The target is HpaR, the regulator of the homoprotocatechuate degradation operon, from Alphaproteobacteria. Its site is mostly helical, with a hydrophobic patch among charged residues, a short loop and a basic stretch.

Target sequence: MDDSKQDSLITLFKTKKSLTIALLKARESLMQSFRPMLAKHNFTEQQFRVLRVLGEKGPCDAGELAHEACILSPSLSRIINTLCKNQFIEKKTDDHDKRKIILRISNVGHKRLEEIKPEYVAILNNIQKRYGEEKLTKLLETLSDISSLNNRQIN

The starting design is a 90-residue helical minibinder: SHREEEKKDVEVEYRELKAAMEVLEGMPPGEEAFANLLAEVLPAARDLEAMFNILNKQAPGPDLDELGELVQSLVGKVKRVYREYEAANQ

Backbone model:
Amino acid sequence: MDDSKQDSLITLFKTKKSLTIALLKARESLMQSFRPMLAKHNFTEQQFRVLRVLGEKGPCDAGELAHEACILSPSLSRIINTLCKNQFIEKKTDDHDKRKIILRISNVGHKRLEEIKPEYVAILNNIQKRYGEEKLTKLLETLSDISSLNNRQIN
Amino acid sequence: SHREEEKKDVEVEYRELKAAMEVLEGMPPGEEAFANLLAEVLPAARDLEAMFNILNKQAPGPDLDELGELVQSLVGKVKRVYREYEAANQ
Repeated sequence: MDDSKQDSLITLFKTKKSLTIALLKARESLMQSFRPMLAKHNFTEQQFRVLRVLGEKGPCDAGELAHEACILSPSLSRIINTLCKNQFIEKKTDDHDKRKIILRISNVGHKRLEEIKPEYVAILNNIQKRYGEEKLTKLLETLSDISSLNNRQIN
Repeated sequence: SHREEEKKDVEVEYRELKAAMEVLEGMPPGEEAFANLLAEVLPAARDLEAMFNILNKQAPGPDLDELGELVQSLVGKVKRVYREYEAANQ
């Protein structure tokens, strides 16, 4: 193996950005726009994410919810407990497997999401205008491709 | 009570974040493991901050003063570590 090939590998590592940190930076930048809205409505980011998944996807078990909301199991248990106590979500035993717990958004939770929706949409519209609709669409496609390559179970 | 359970949840999240920060601070900043842990720690700090702020807004009291100082100090440390890492790796 010659020095030319070794130099190419070194150059590649030096020019590569940490993907993990790049995604963290992008997330932090976007969430800055949403944090004042979340604070106004007394939701943490994770609480709101759980509520949205249940509102958009419908009922699911805790494992599915952890996956869809990208929340680690210990935190999810506490989030579920808080949202249940605040009556935003409900626990139901599965009709077909009584040992399985199904989580669903309540009518109160749905009403709260509808109250937040105009503010949420306004923030998204501002981001779309600043970033560009076409660029945002391509970004979402690329992120979807990356998510499929490393599915949540790590094939 | 509802308030006491929320306060306990904040205390648990505080202890978990503090432990994670101690691990992070023991790692070389140039390692991928550092970047991976930092990517988990910063969002956790944001949620802890929000959890305390919600509790303090909805059910204030002087018994939250010490917890508030602890949360603010730890969250501030996480934010500083993130900013320093970002600057060093631009």

Binder helices 2 and 3 meet the patch at target Ile21 and Leu24. Helix 2 continues along the target's Asn42 to Thr44 loop, while helix 1 faces target Arg78 and Lys85. All structures and binding changes here are computed predictions, not measurements. Each trial mutates the best binder so far, called the parent.

## Trial 1: Ala35 and Asp47

Ala35 to Ile with Asp47 to Glu is a predicted improvement. Ile35 rests against target Lys17 and Thr20, where alanine only grazes Thr20. Glu47 trades a hydrogen bond to the target's Glu45 backbone for bonds to Thr44 and the Gln46 backbone, and escapes Glu45's like charge. Either mutation could be responsible, and both are carried forward.

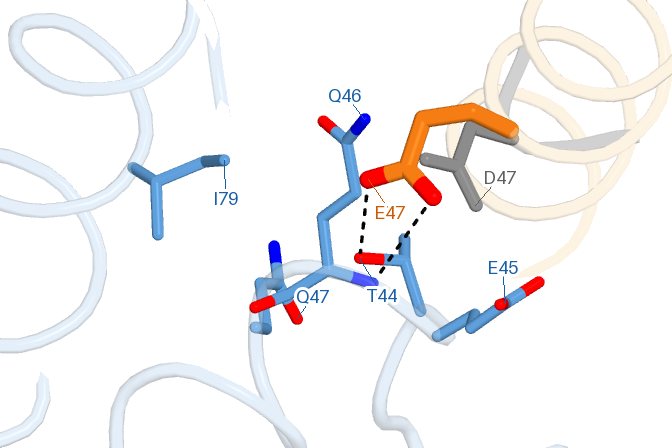
Asp47 to Glu, old side chain gray and new orange, with target Thr44, Glu45, Gln46 and Gln47 in blue. The close-ups each come from a single predicted structure, whose polar contacts are dashed; only those that persist from model to model count as bonds in the text.

## Trial 2: Ile35 and Ala88

The variant with Ile35 to Ala and Ala88 to Glu is predicted to engage far less strongly than the parent. It cannot be placed reliably on the target. Ile35's packing surface is removed and Ala88 has no stable contact to lose, but neither mutation can be singled out.

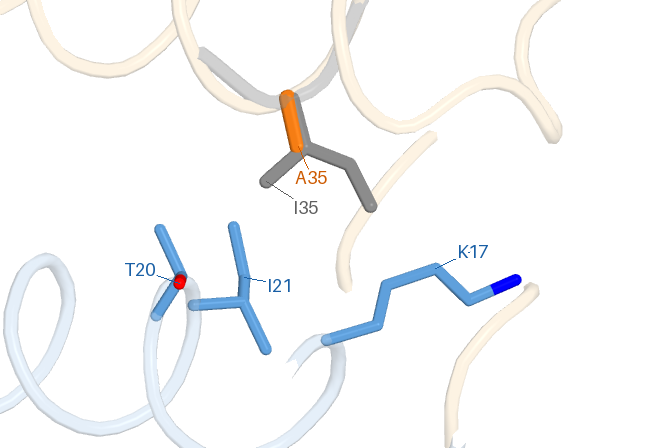
Ile35 to Ala, overlaid on the parent's pose, near target Lys17, Thr20 and Ile21.

## Trial 3: Ile54 and Glu86

With Ile54 to Thr and Glu86 to Tyr, the binder is expected to grip far more loosely. No dependable arrangement emerges. In the parent, Ile54 lies against target Asn42 and Phe43, and Glu86 pairs with target Lys25, so either substitution could matter.

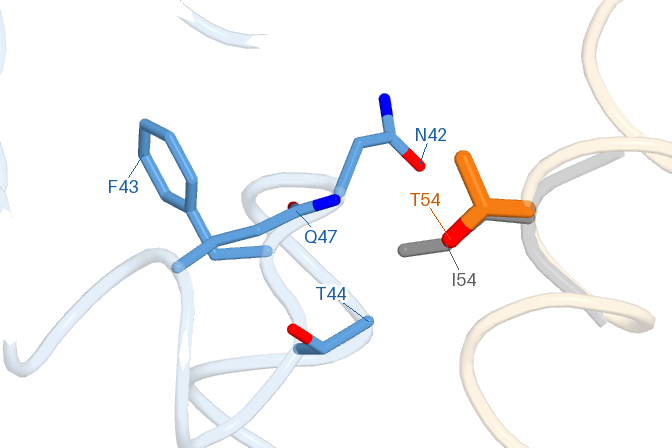
Ile54 to Thr, overlaid on the parent's pose, near target Asn42, Phe43 and Thr44.

## Trial 4: Val23

For Val23 to Thr, predicted binding goes up. Neither side chain makes lasting contact with the target from this helix 1 position, so the contacts do not explain the gain. Thr23 joins the parent.

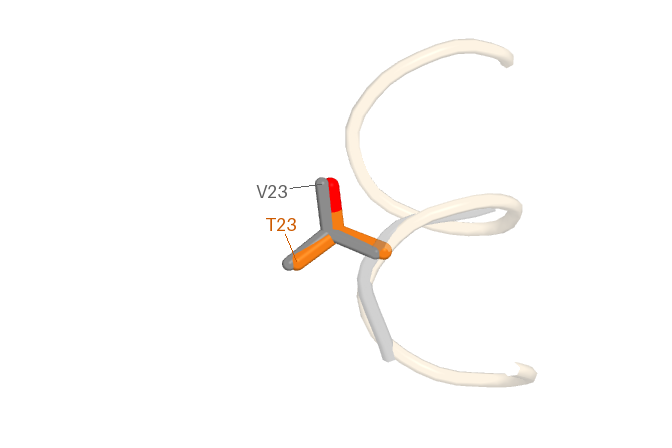
Val23 to Thr, with no target residue close enough to draw.

## Trial 5: Glu86

Computed binding for Glu86 to Lys seems level with the parent's. This helix 3 residue loses its salt bridge to target Lys25 but still leans on it, and binder Tyr82 gains contact with target Glu28. The bridge appears dispensable, though the parent keeps Glu86.

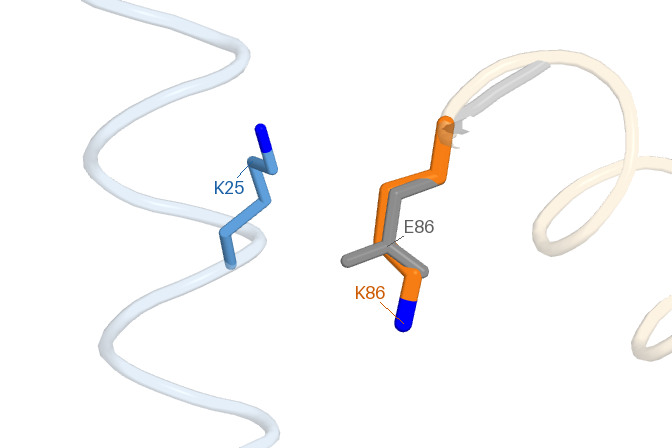
Glu86 to Lys beside target Lys25.

## Trial 6: Ile54

Ile54 to Thr alone is a large predicted impairment. Threonine still touches target Asn42 but loses Phe43, while binder Pro43 picks up target Leu24. The loop probably needs isoleucine's larger nonpolar surface, and this mutation could by itself account for trial 3.

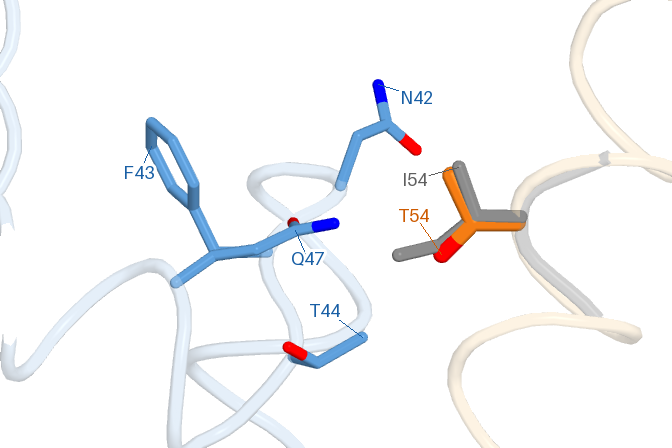
Ile54 to Thr beside target Asn42, Phe43 and Thr44.

## Trial 7: Glu47

The Glu47 to Ala variant is modelled as engaging far less strongly than the parent. Alanine only brushes target Thr44 and Gln46, and both hydrogen bonds vanish. A methyl group presumably lacks the reach and the acceptors to anchor helix 2 here.

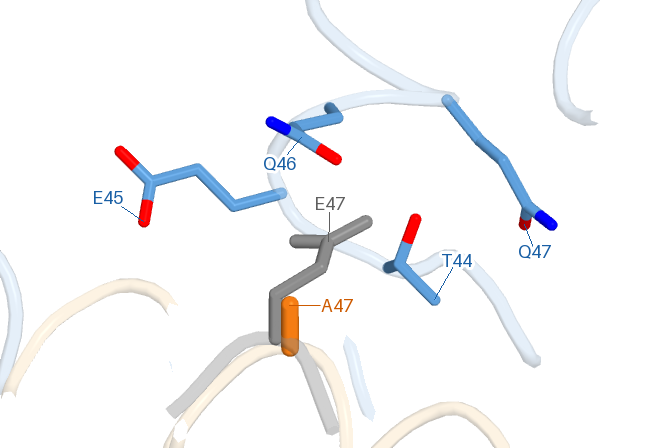
Glu47 to Ala beside target Thr44 and Gln46.

## Trial 8: Glu47

Once Glu47 to Leu is made, the predicted grip is far looser, and the binder's placement becomes uncertain. Leucine offers bulk but cannot accept hydrogen bonds from target Thr44 or the Gln46 backbone, which suggests that size alone is not enough.

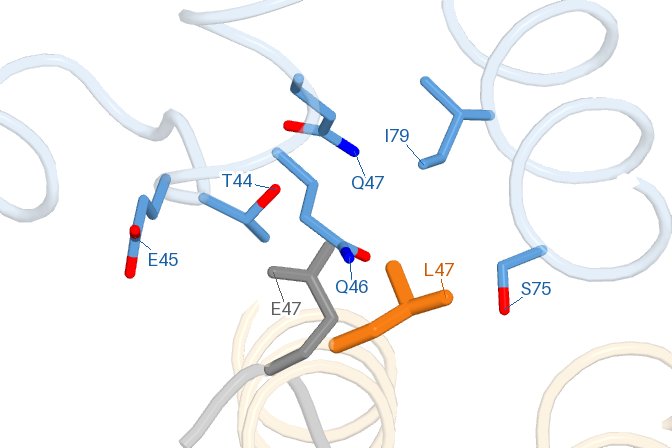
Glu47 to Leu near target Thr44, Gln46, Ser75 and Ile79.

## Trial 9: Leu42 and Ala50

For Leu42 to Lys with Ala50 to Glu, predicted binding drops sharply. Lys42 keeps target Leu24 but loses Glu28, and binder Pro43 leaves target Arg27. Glu50 stays against target Thr44 and adds a hydrogen bond to the Glu45 backbone. Charge may be costly at either closely packed helix 2 position.

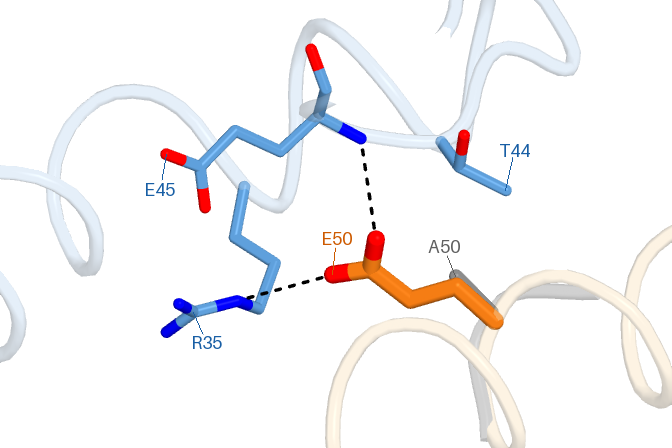
Ala50 to Glu near target Arg35, Thr44 and Glu45.

## Trial 10: His2 and Glu47

Modelled binding for His2 to Tyr with Glu47 to Asn seems lower than the parent's. Tyr2 preserves the contacts with target Lys85 and Asn86, and binder Glu6 gains a hydrogen bond to target Thr82. The shorter Asn47 touches only target Gln46 and loses both hydrogen bonds, making it the likelier, though unproven, cause.

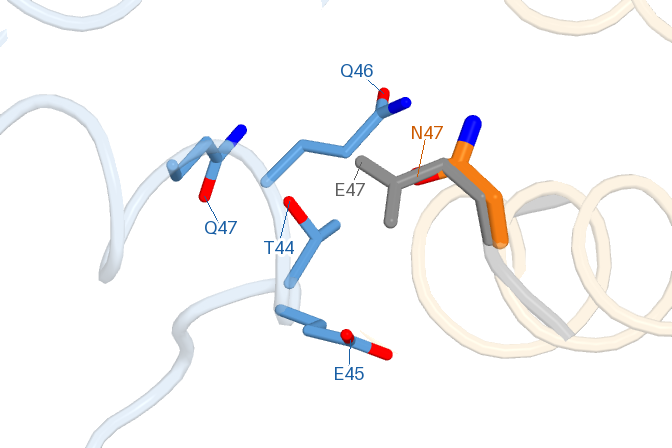
Glu47 to Asn beside target Thr44 and Gln46.

## Trial 11: Ala20 and Ile35

Ala20 to Lys with Ile35 to Ala is a predicted improvement. Binder position 20 has no stable contact before or after. Ala35 sits on target Ile21 instead of Lys17 and Thr20, and binder Leu38 joins it. Binder Asn36 and Glu13 gain hydrogen bonds to target Thr20 and Ser75, respectively. The smaller side chain may let helix 2 settle differently, but trial 2 also includes it, so the accompanying residues evidently matter. Both mutations are kept.

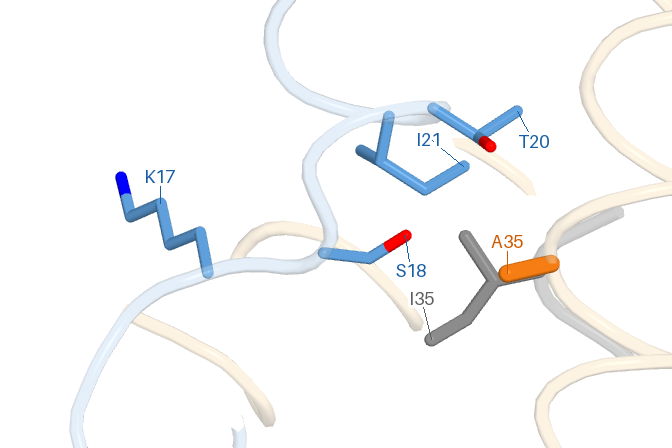
Ile35 to Ala near target Lys17, Ser18, Thr20 and Ile21.

## Trial 12: Asp9 and Tyr82

The variant with Asp9 to Glu and Tyr82 to Asp is predicted to engage far less strongly. Glu9 exchanges packing against target Arg78 for a hydrogen bond to Thr82. Asp82 gives up target Leu24 for a salt bridge to Lys25. Binder Glu13 also loses target Ser75, and binder Glu86 its packing against target Lys25. Uncovering the hydrophobic patch plausibly outweighs the new polar contacts.

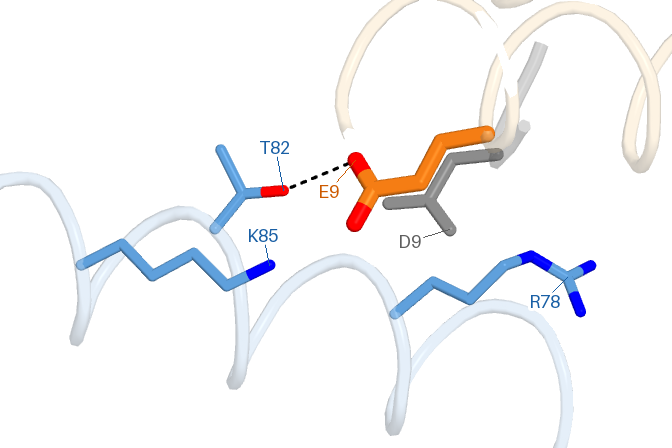
Asp9 to Glu near target Arg78, Thr82 and Lys85.

## Trial 13: His2 and Asn36

With His2 to Phe and Asn36 to Ile, the binder is expected to grip about as tightly as the parent. Their hydrogen bonds to target Asn86 and Thr20 disappear and the binder shifts. Its Phe34 reaches target Ile21 and Lys25, perhaps offsetting lost packing by binder Ala35, Leu42 and Pro43. Neither mutation is kept.

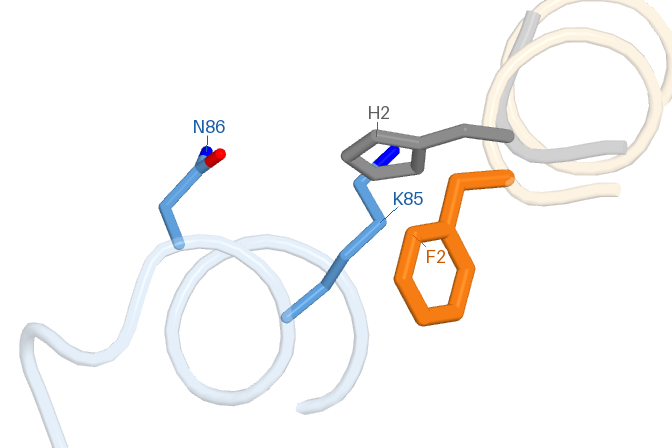
His2 to Phe beside target Lys85 and Asn86.

## Trial 14: Phe34 and Ala39

For Phe34 to Arg with Ala39 to Phe, predicted binding goes down. Binder position 34 remains without stable contact. Phe39 spreads from target Leu24 onto Ile21 and Lys25, but binder Asn36, Leu38 and Leu42 each lose a contact. The ring may crowd out its neighbours.

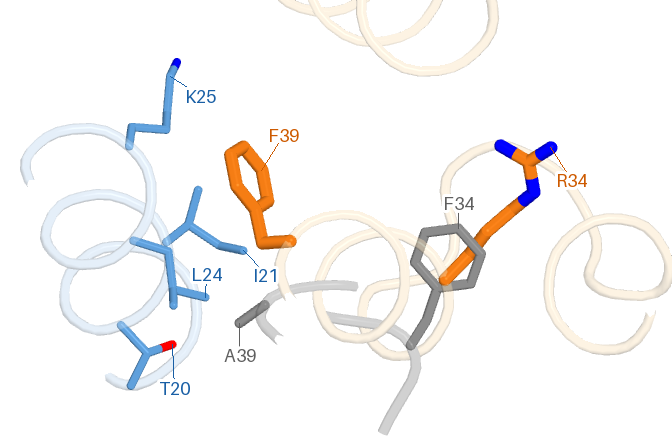
Ala39 to Phe and Phe34 to Arg, with target Thr20, Ile21, Leu24 and Lys25.

## Trial 15: Asn36 and Arg46

Computed binding for Asn36 to Ile with Arg46 to His seems level with the parent's. Ile36 loses target Thr20. His46 hydrogen bonds to target Glu28 and Arg35, replacing a salt bridge with the first and a like-charge approach to the second. The binder shifts, bringing its Glu31 and Phe34 onto target Ile21 as other contacts lapse. Gains and losses may cancel, and the parent stands.

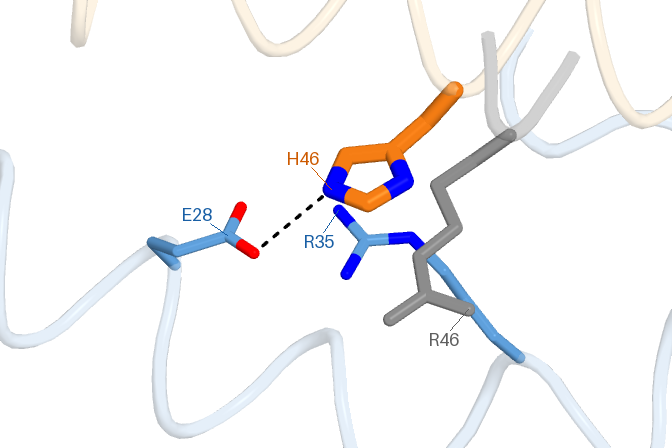
Arg46 to His beside target Glu28 and Arg35.

## Trial 16: Glu32

Glu32 to Thr is a predicted wash and is not kept. Glutamate merely skims target Thr20 and threonine makes no stable contact, so this helix 2 position probably contributes little.

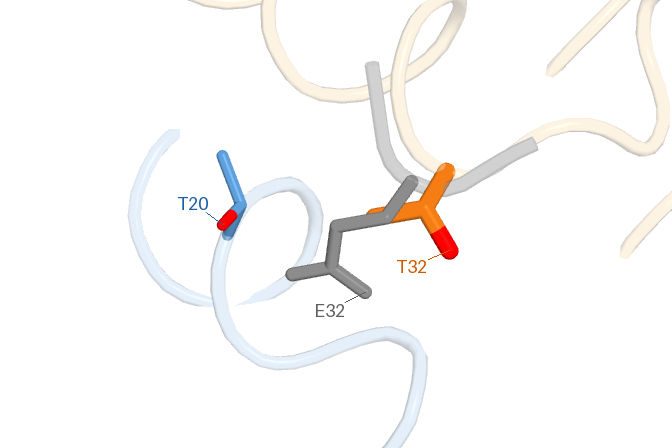
Glu32 to Thr near target Thr20.

## Trial 17: Glu86

The Glu86 to Lys variant of the current parent is predicted to engage about as strongly as that parent. Packing against target Lys25 again survives without the salt bridge, and binder Ile54 gains target Thr44. Charge here seems unimportant, and Glu86 stays.

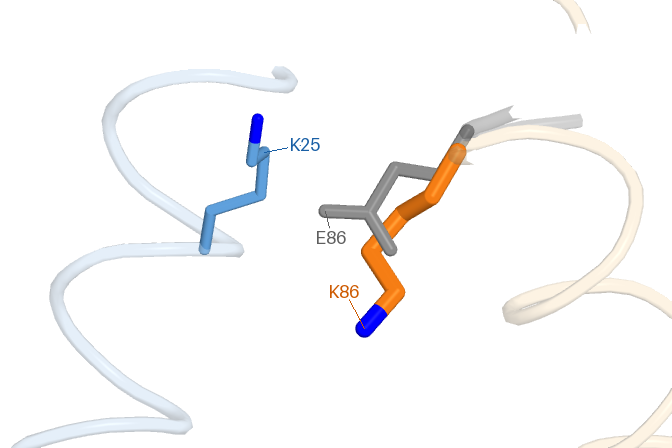
Glu86 to Lys beside target Lys25.

## Trial 18: Leu42 and Tyr82

Once Leu42 to Gln and Tyr82 to Glu are made, the modelled grip is looser than the parent's. Gln42 keeps target Leu24 and hydrogen bonds to Glu28, but Glu82 leaves the interface, and binder His2 loses target Asn86. Poorer nonpolar cover of target Leu24 is a reasonable explanation.

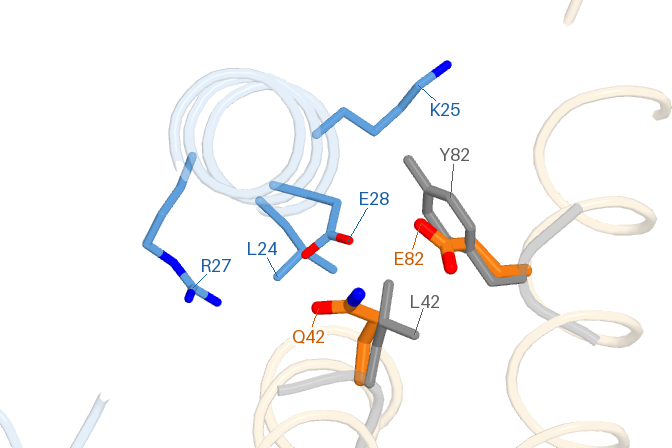
Leu42 to Gln and Tyr82 to Glu, with target Leu24, Lys25, Arg27 and Glu28.

## The resulting design

The best design comes from trial 11 and is predicted to bind far better than the start. It carries Ala20 to Lys, Val23 to Thr and Asp47 to Glu, with position 35 back at alanine.

Final sequence: SHREEEKKDVEVEYRELKAKMETLEGMPPGEEAFANLLAEVLPAARELEAMFNILNKQAPGPDLDELGELVQSLVGKVKRVYREYEAANQ

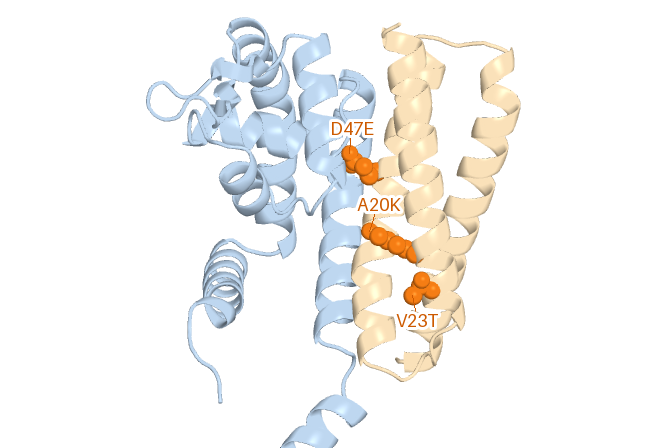
The final complex, target pale blue and binder pale orange, with side chains that differ from the start as orange spheres.

## What the target wants

The predictions most clearly favor two anchors on binder helix 2: glutamate at 47, hydrogen bonding to target Thr44 and the Gln46 backbone, and hydrophobic isoleucine at 54, against target Phe43. Paired mutations suggest keeping binder Leu42 and Tyr82 over target Leu24, with small residues at binder positions 39 and 50. Acidic helix 1 residues complement target Arg78 and Lys85, though their charge is untested. Binder Lys20 and Thr23 accompany gains without stable contacts, while positions 32 and 86 tolerate some change.

The predictions disfavor alanine, leucine and probably asparagine at 47, a smaller polar residue at 54, and trading nonpolar cover of target Leu24 for new polar contacts.